Target sequence (an ABM domain-containing protein from Gammaproteobacteria): MSYQLLVEFNVKPEKLADFVEIMQGAKSAIAGAAGCNGVQVLVSEDQPNKIVLSEHWATKEQHEDYAEAMRASGAMDKMAEFLQELPVSETFLIR

Starting nanobody (VHH) sequence: QVQLVESGGGLVQAGGSLRLSCVVSGSVSSSNNYGWYRQAPGKQRELVAAILSDGVTLYVDSVKGRFTISKDNAKKTVYLQMNSLKPEDTADYFCNLAGRGGGAINVWGQGTQVTVSS

Folding the sequences together gives this model.
Amino acid sequence: MSYQLLVEFNVKPEKLADFVEIMQGAKSAIAGAAGCNGVQVLVSEDQPNKIVLSEHWATKEQHEDYAEAMRASGAMDKMAEFLQELPVSETFLIR
Amino acid sequence: QVQLVESGGGLVQAGGSLRLSCVVSGSVSSSNNYGWYRQAPGKQRELVAAILSDGVTLYVDSVKGRFTISKDNAKKTVYLQMNSLKPEDTADYFCNLAGRGGGAINVWGQGTQVTVSS
Repeated sequence: MSYQLLVEFNVKPEKLADFVEIMQGAKSAIAGAAGCNGVQVLVSEDQPNKIVLSEHWATKEQHEDYAEAMRASGAMDKMAEFLQELPVSETFLIR
Repeated sequence: QVQLVESGGGLVQAGGSLRLSCVVSGSVSSSNNYGWYRQAPGKQRELVAAILSDGVTLYVDSVKGRFTISKDNAKKTVYLQMNSLKPEDTADYFCNLAGRGGGAINVWGQGTQVTVSS
């Protein structure tokens, strides 16, 4: 069963422009990954420092494979420098 | 409800290592994310490292390559391995849990003090 992952980032105001650019790169990488059926970078209208990365995966296993590859490569390791807070994640089943 | 208890802090000389533990009790969601923050005297609390529910890890530049965050699901424990410690790492270290499901939204531990002497 396919699912949607939402990852909410609360970004330091002075780093917002750089973070959005990083998210465009992440969007491109995720879009090319096996099992990705869509990905969006969302900016909150009322809270411009709140960014949501929304990912549609065909299977949980394919998402987990991508996440492991990202962890192993260290590609996202320095992203915490941009954040005020720990990201918040939630997964949804797609009916 | 959910509680986080940190341990492993202490006094260590520069260049040394410490391993912080954060024991999680209570009902948690598999979607929860965990992080370590630190707060030096007179400074704002800052996120240092995070481990997301999918296993992705994040670090600030100042600790990348020296600190490693990890999680043991069987022991319900989050770790921060701190190597090559510097006096600038001196702070209170806090474990944090973030999530929307499972009843826990934002939970903090009481902290553990790390002091790195030169």

The site spanned a helical region of the target, including His63, Ala67 and Met76 to Glu81, and a loop that ran through Leu86 and Pro87 into a strand at Val88 and Ser89. The binder's CDR2 and nearby framework residues covered the helical region, while its Asn33, Tyr37 and Ala98 gathered around target Leu86. Residues are numbered sequentially along each chain, not by an antibody scheme. All structures and binding effects were computed with a model, and none was measured.

## Trial 1: A98K

The CDR3 substitution A98K made predicted binding much weaker than that of the starting design. Lysine kept alanine's contact with target Leu86, reached Val88 and formed a salt bridge with Glu85. Among other shifts, binder Asn33 lost its hydrogen bond to the target Pro87 backbone, and CDR2 lost contact with target Ala67. These changes may have outweighed the local gains.

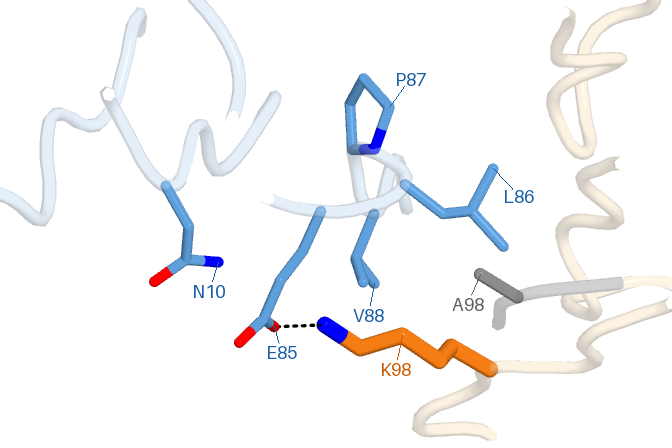
Close-up of A98K, with the old side chain in gray, the new one in orange and target residues, including Glu85, Leu86 and Val88, in blue. Here and below, any dashes link polar atoms that lie close in one sampled model; the text goes by what most predictions agree on, which may be fewer bonds.

## Trial 2: Y34W

With Y34W in CDR1, the nanobody was less likely to bind, by the model. Tyrosine and tryptophan both only grazed target Leu86, so the larger ring added nothing to the interface. The contacts did not explain the decline.

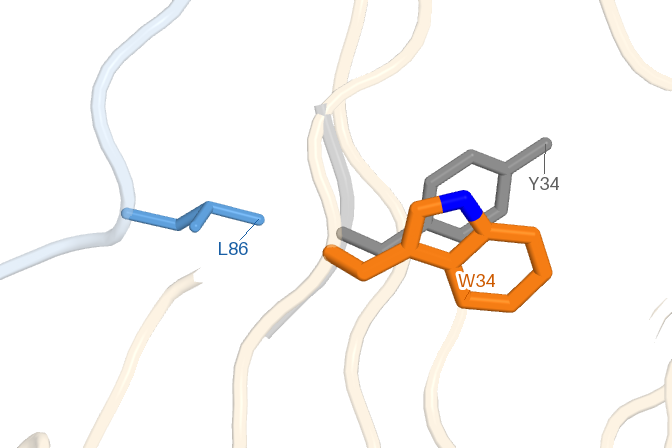
The Y34W substitution beside target Leu86.

## Trial 3: G35V

Predicted binding was much weaker after G35V in CDR1. Glycine had lain just within reach of target Leu86, and the valine variant could not be placed reliably on the target. There may have been no room for a branched side chain.

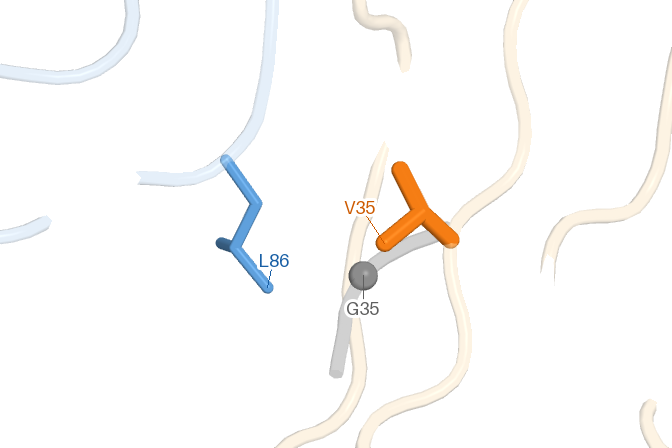
Close-up of G35V with target Leu86.

## Trial 4: N96Y

N96Y in CDR3 weakened predicted binding. Tyrosine rested against target Leu86, which asparagine had hardly reached, but binder Leu58 lost contact with target Ala80. Extra bulk against the loop may have compromised the fit along the helix.

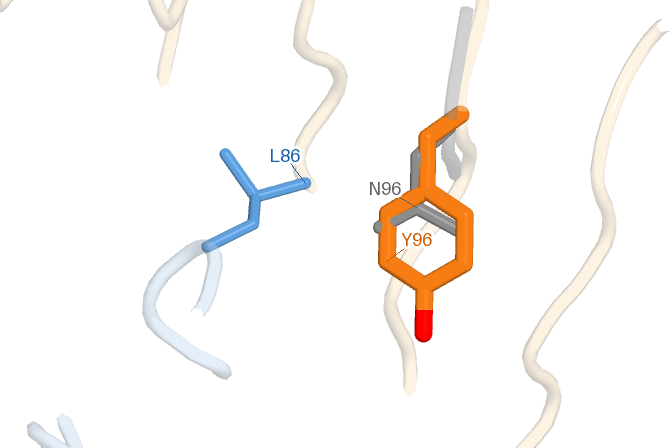
The N96Y substitution and target Leu86.

## Trial 5: T57Y

T57Y in CDR2 left predicted binding about the same, and the starting design remained the running best. Threonine had brushed target Arg71, Met76 and Asp77, whereas tyrosine found no consistent partner. Gains elsewhere, at target Arg71, Asp77 and Glu90, may have balanced losses that included hydrogen bonds to target His63 and Ser89.

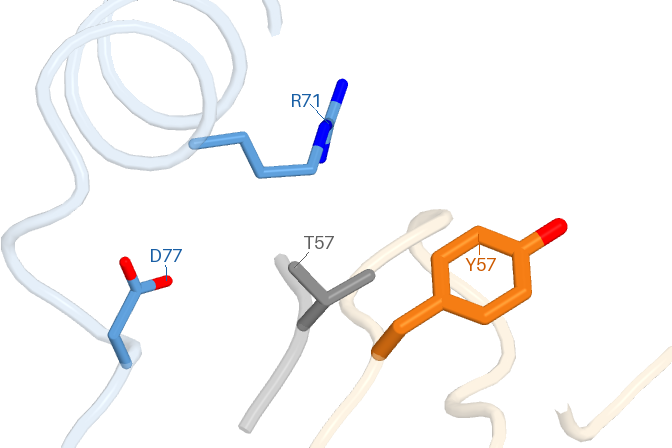
Close-up of T57Y with target Arg71 and Asp77.

## Trial 6: V56I

V56I in CDR2 made predicted binding stronger, and this variant became the running best. Like valine, isoleucine lay against target Ala67 and Met76, while binder Arg100 gained a contact with target Glu90. The additional carbon plausibly filled the hydrophobic patch more completely while preserving the branched shape.

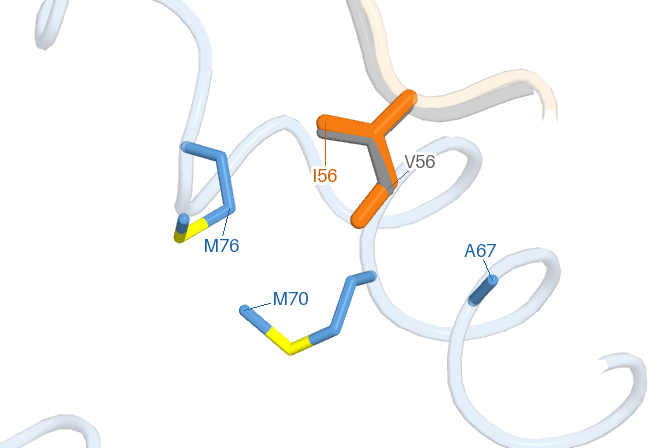
The V56I substitution among target Ala67, Met70 and Met76.

## Trial 7: A98K

Added to the design carrying V56I, A98K made the nanobody much less likely to bind, by the model. Where alanine had touched only target Leu86, lysine also bonded to that residue's backbone, paired with Glu85 and met Val88. No lost contact accounted for the outcome, which showed that additional interactions need not improve a prediction.

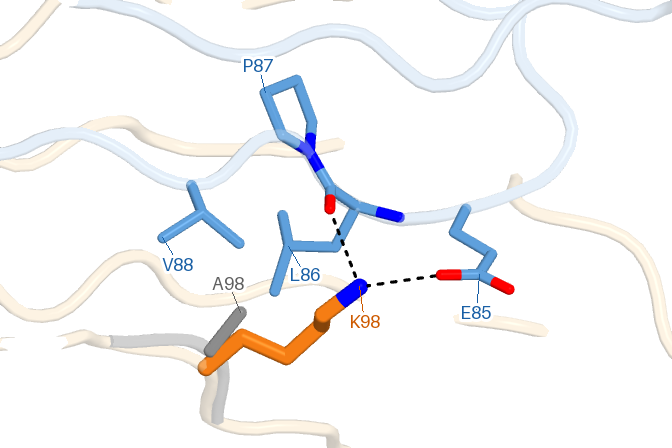
Close-up of A98K with target Glu85, Leu86, Pro87 and Val88.

## Trial 8: N33F

The CDR1 substitution N33F gave much weaker predicted binding. Asparagine had contacted target Leu86 and formed hydrogen bonds with Ser89 and the Pro87 backbone, whereas the variant had no dependable binding pose. A phenylalanine side chain cannot make those bonds, which suggested that a small polar group suited this position.

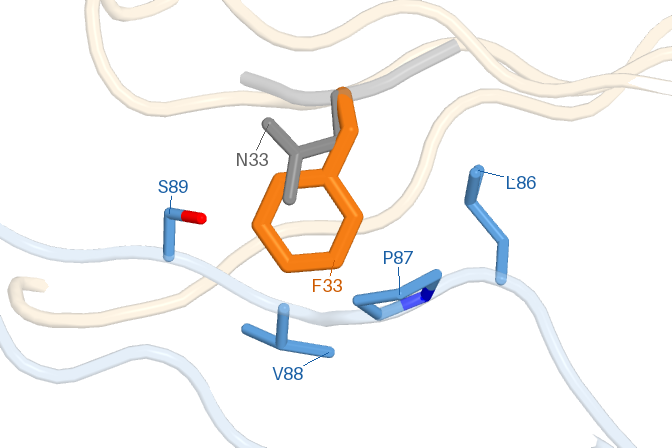
The N33F variant laid onto the earlier design's pose, with target Leu86, Pro87, Val88 and Ser89.

## Trial 9: G35L

With G35L, the design was much less likely to bind, by the model. Glycine's marginal contact with target Leu86 gave way to an uncertain placement of the whole nanobody. Valine had behaved similarly, so position 35 probably lacked space for bulk or required glycine's backbone flexibility.

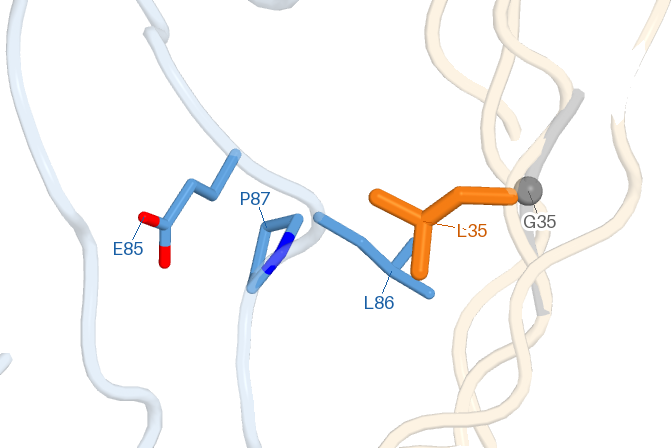
The G35L variant laid onto the earlier design's pose, with target Glu85, Leu86 and Pro87.

## Trial 10: S53A

Predicted binding was essentially unchanged by S53A in CDR2, which was not retained. Serine had only skimmed target Ser89, and alanine made no persistent contact. The serine hydroxyl therefore appeared to contribute little.

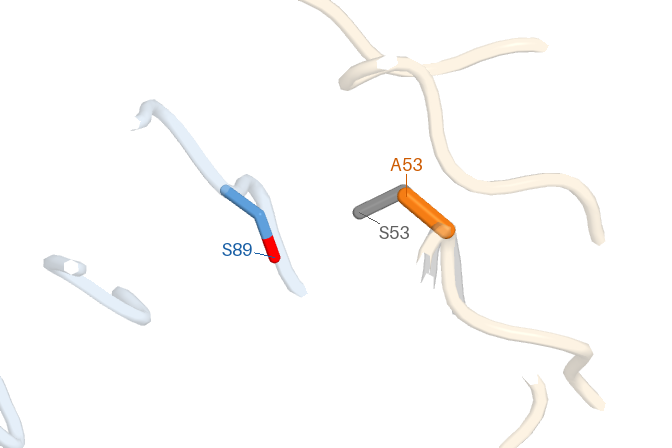
The S53A substitution beside target Ser89.

## Trial 11: L97F

L97F in CDR3 led to weaker predicted binding. Both side chains scarcely reached target Leu86, and the only gain was between binder Ile56 and target Met70. The cause of the decline was not evident from the contacts.

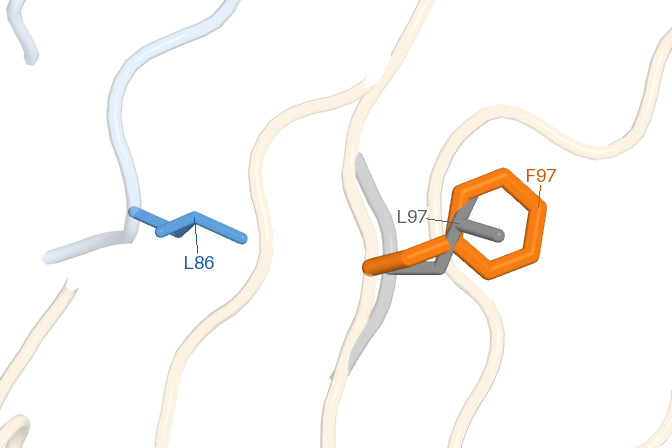
Close-up of L97F with target Leu86.

## Trial 12: L58M

L58M in CDR2 made the nanobody more likely to bind, by the model, and joined V56I in the running best. Leucine had contacted target Met76, Met79, Ala80 and Pro87, of which methionine retained Met79 and Ala80. Its flexible, unbranched chain may have settled more comfortably against the helix, although the contacts alone did not explain the gain.

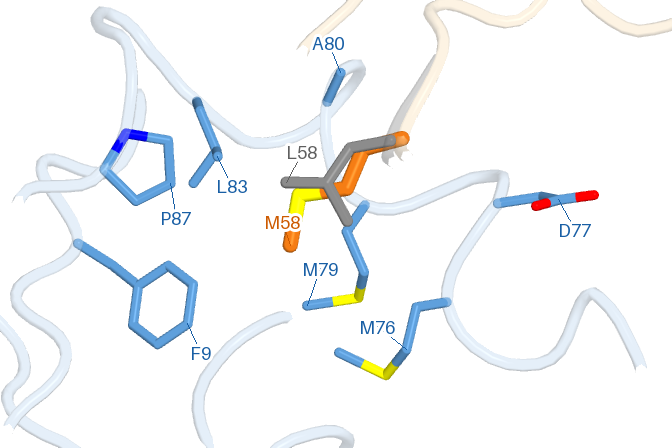
The L58M substitution with target residues including Met76, Met79, Ala80 and Pro87.

## Trial 13: R100Y

After R100Y in CDR3, predicted binding was weaker. Arginine had touched target Val88 and formed a salt bridge with Glu8, despite lying near the positive charge of target Lys50. Tyrosine spread across target Glu8, Val88, Ser89 and Glu90 but gave up the salt bridge. The charge pairing seemed to be worth more than the broader contact.

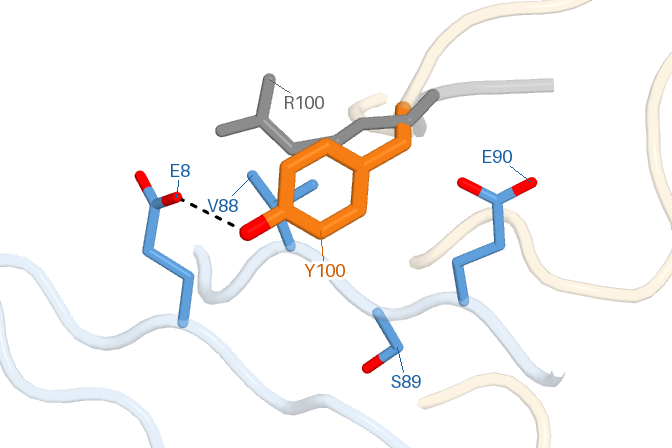
Close-up of R100Y with target Glu8, Val88, Ser89 and Glu90.

## Trial 14: G102E

G102E in CDR3 made no appreciable difference to predicted binding and was not carried forward. Neither glycine nor glutamate engaged the target consistently, so the new charge presumably had no partner there.

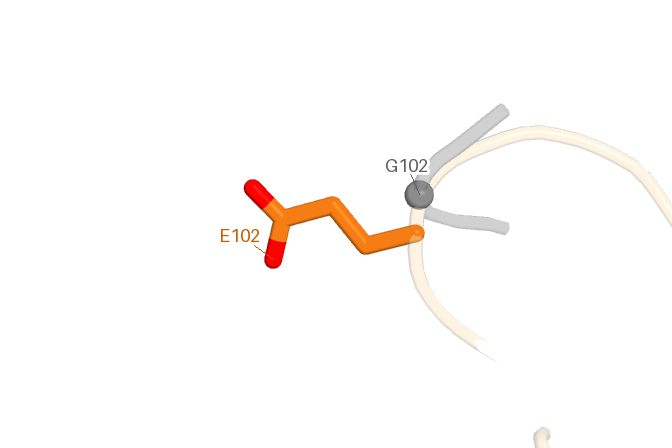
Close-up of G102E, with no target residue near enough to be drawn.

## Trial 15: S31T

With S31T in CDR1, the nanobody was about as likely to bind, by the model, and the running best kept serine. A hydrogen bond to target Thr91 was replaced by a packing contact with the same residue, apparently an even exchange.

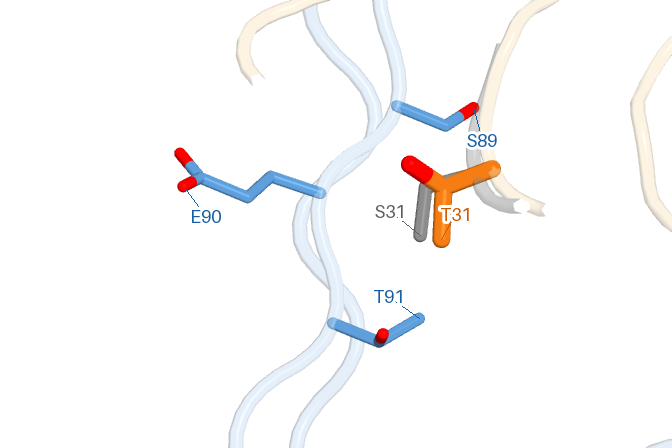
The S31T substitution alongside target Ser89, Glu90 and Thr91.

## Trial 16: M58N

M58N made predicted binding much weaker. Asparagine kept methionine's contacts with target Met79 and Ala80, reached Asp77 and formed a hydrogen bond with the Ala80 backbone. Despite some gains elsewhere, binder Asp54 lost its hold on target His63, and binder Asn33 lost contact with target Leu86. Burying an amide on a surface suited to leucine or methionine was probably costly and may have shifted the binder.

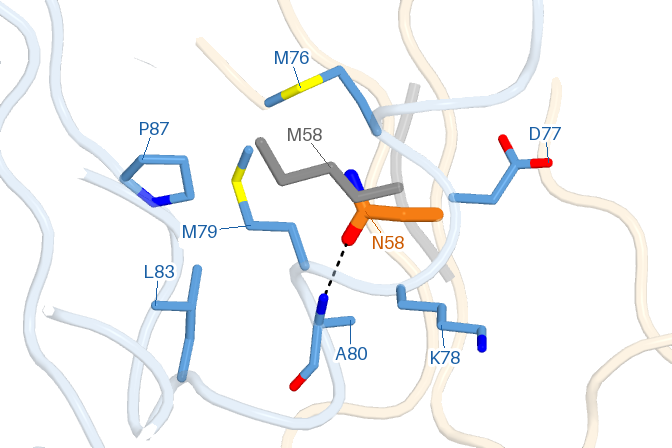
Close-up of M58N with target residues including Asp77, Met79 and Ala80.

## Trial 17: Y59I

The CDR2 substitution Y59I left the design less likely to bind, by the model. The main-chain hydrogen bond with target Asp77 survived, but isoleucine did not lean against that residue as tyrosine had. Packing was also lost between binder Asp61 and target Glu81, and between binder Lys64 and target Lys78. The ring may have helped seat this segment on the helix.

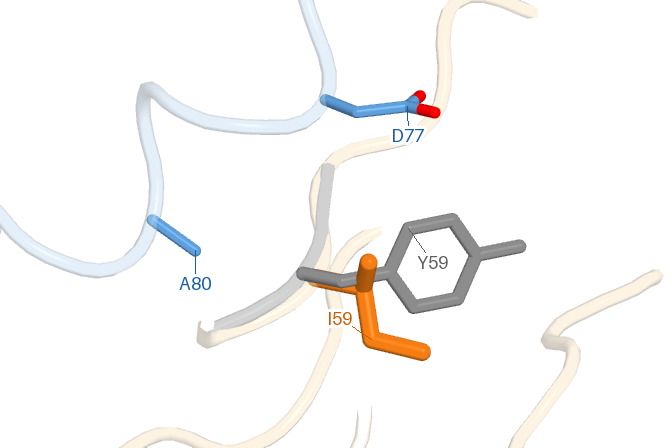
The Y59I substitution with target Asp77 and Ala80.

## Trial 18: A98K

In the design carrying V56I and L58M, A98K left predicted binding about the same and was not retained. Lysine again added a salt bridge with target Glu85 and contact with Val88 to alanine's contact with Leu86. Its earlier penalty thus seemed to depend on the surrounding sequence, although the contacts did not show why.

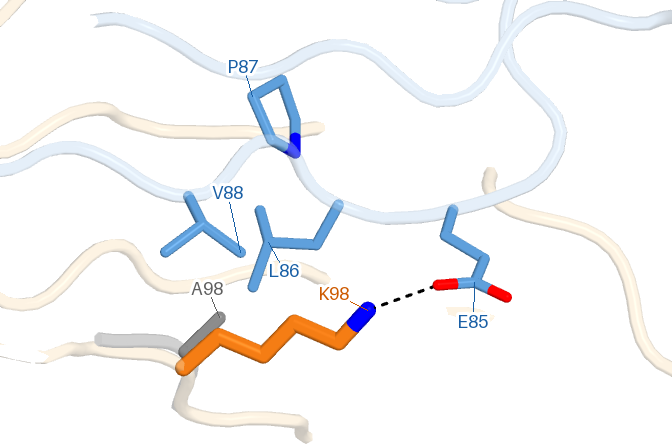
The A98K substitution beside target Glu85, Leu86, Pro87 and Val88.

## Trial 19: S53F

Predicted binding was stronger with S53F, which entered the running best. Serine had made only glancing contact with target Ser89, whereas phenylalanine lay against Leu5, His63, Ser89 and Thr91. Binder Asp54 gained a backbone hydrogen bond to target Arg71, and binder Ile56 lost contact with target Ala67. Because alanine had been neutral here, the benefit probably came from the ring filling space between the target's strands and helix rather than from removal of the hydroxyl.

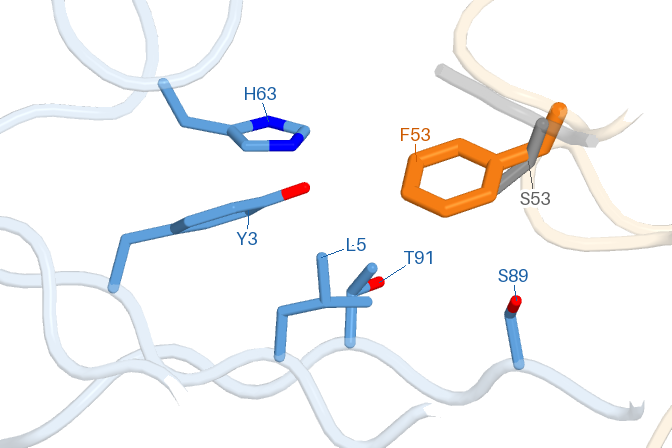
Close-up of S53F with target Tyr3, Leu5, His63, Ser89 and Thr91.

## The resulting design

The overall best design combined S53F, V56I and L58M, all in CDR2. Its predicted binding was much stronger than that of the starting nanobody, and its interface was modelled with confidence.

Final sequence: QVQLVESGGGLVQAGGSLRLSCVVSGSVSSSNNYGWYRQAPGKQRELVAAILFDGITMYVDSVKGRFTISKDNAKKTVYLQMNSLKPEDTADYFCNLAGRGGGAINVWGQGTQVTVSS

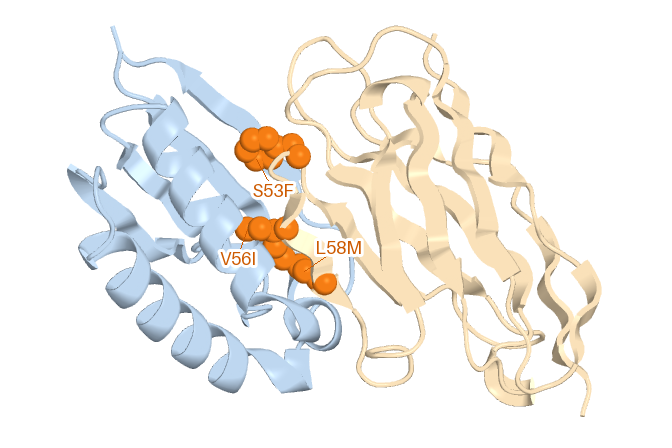
The whole final complex, with the target in pale blue, the binder in pale orange and the side chains introduced by S53F, V56I and L58M as orange spheres.

## What the target wants from a binder

The predictions favored well-fitted hydrophobic side chains in CDR2: an aromatic ring at 53 against target Leu5, His63, Ser89 and Thr91, isoleucine at 56 against target Met70 and Met76, and methionine at 58 against target Met79, Ala80 and Pro87. They also favored keeping binder Asn33 for hydrogen bonding, Arg100 opposite target Glu8, and tyrosine over isoleucine at 59. Binder Tyr37, Asp54 and Lys64 supplied polar links to target Leu86, His63 and Asp77, respectively, but were never varied.

The predictions disfavored a polar amide at binder position 58 and added bulk around target Leu86. Larger side chains at binder positions 33, 34, 35, 96 and 97 all weakened predicted binding, and lysine at 98 never improved it despite its salt bridge. The preferred binder kept Gly35 and Ala98 small beside the target loop and placed its added hydrophobic bulk in CDR2.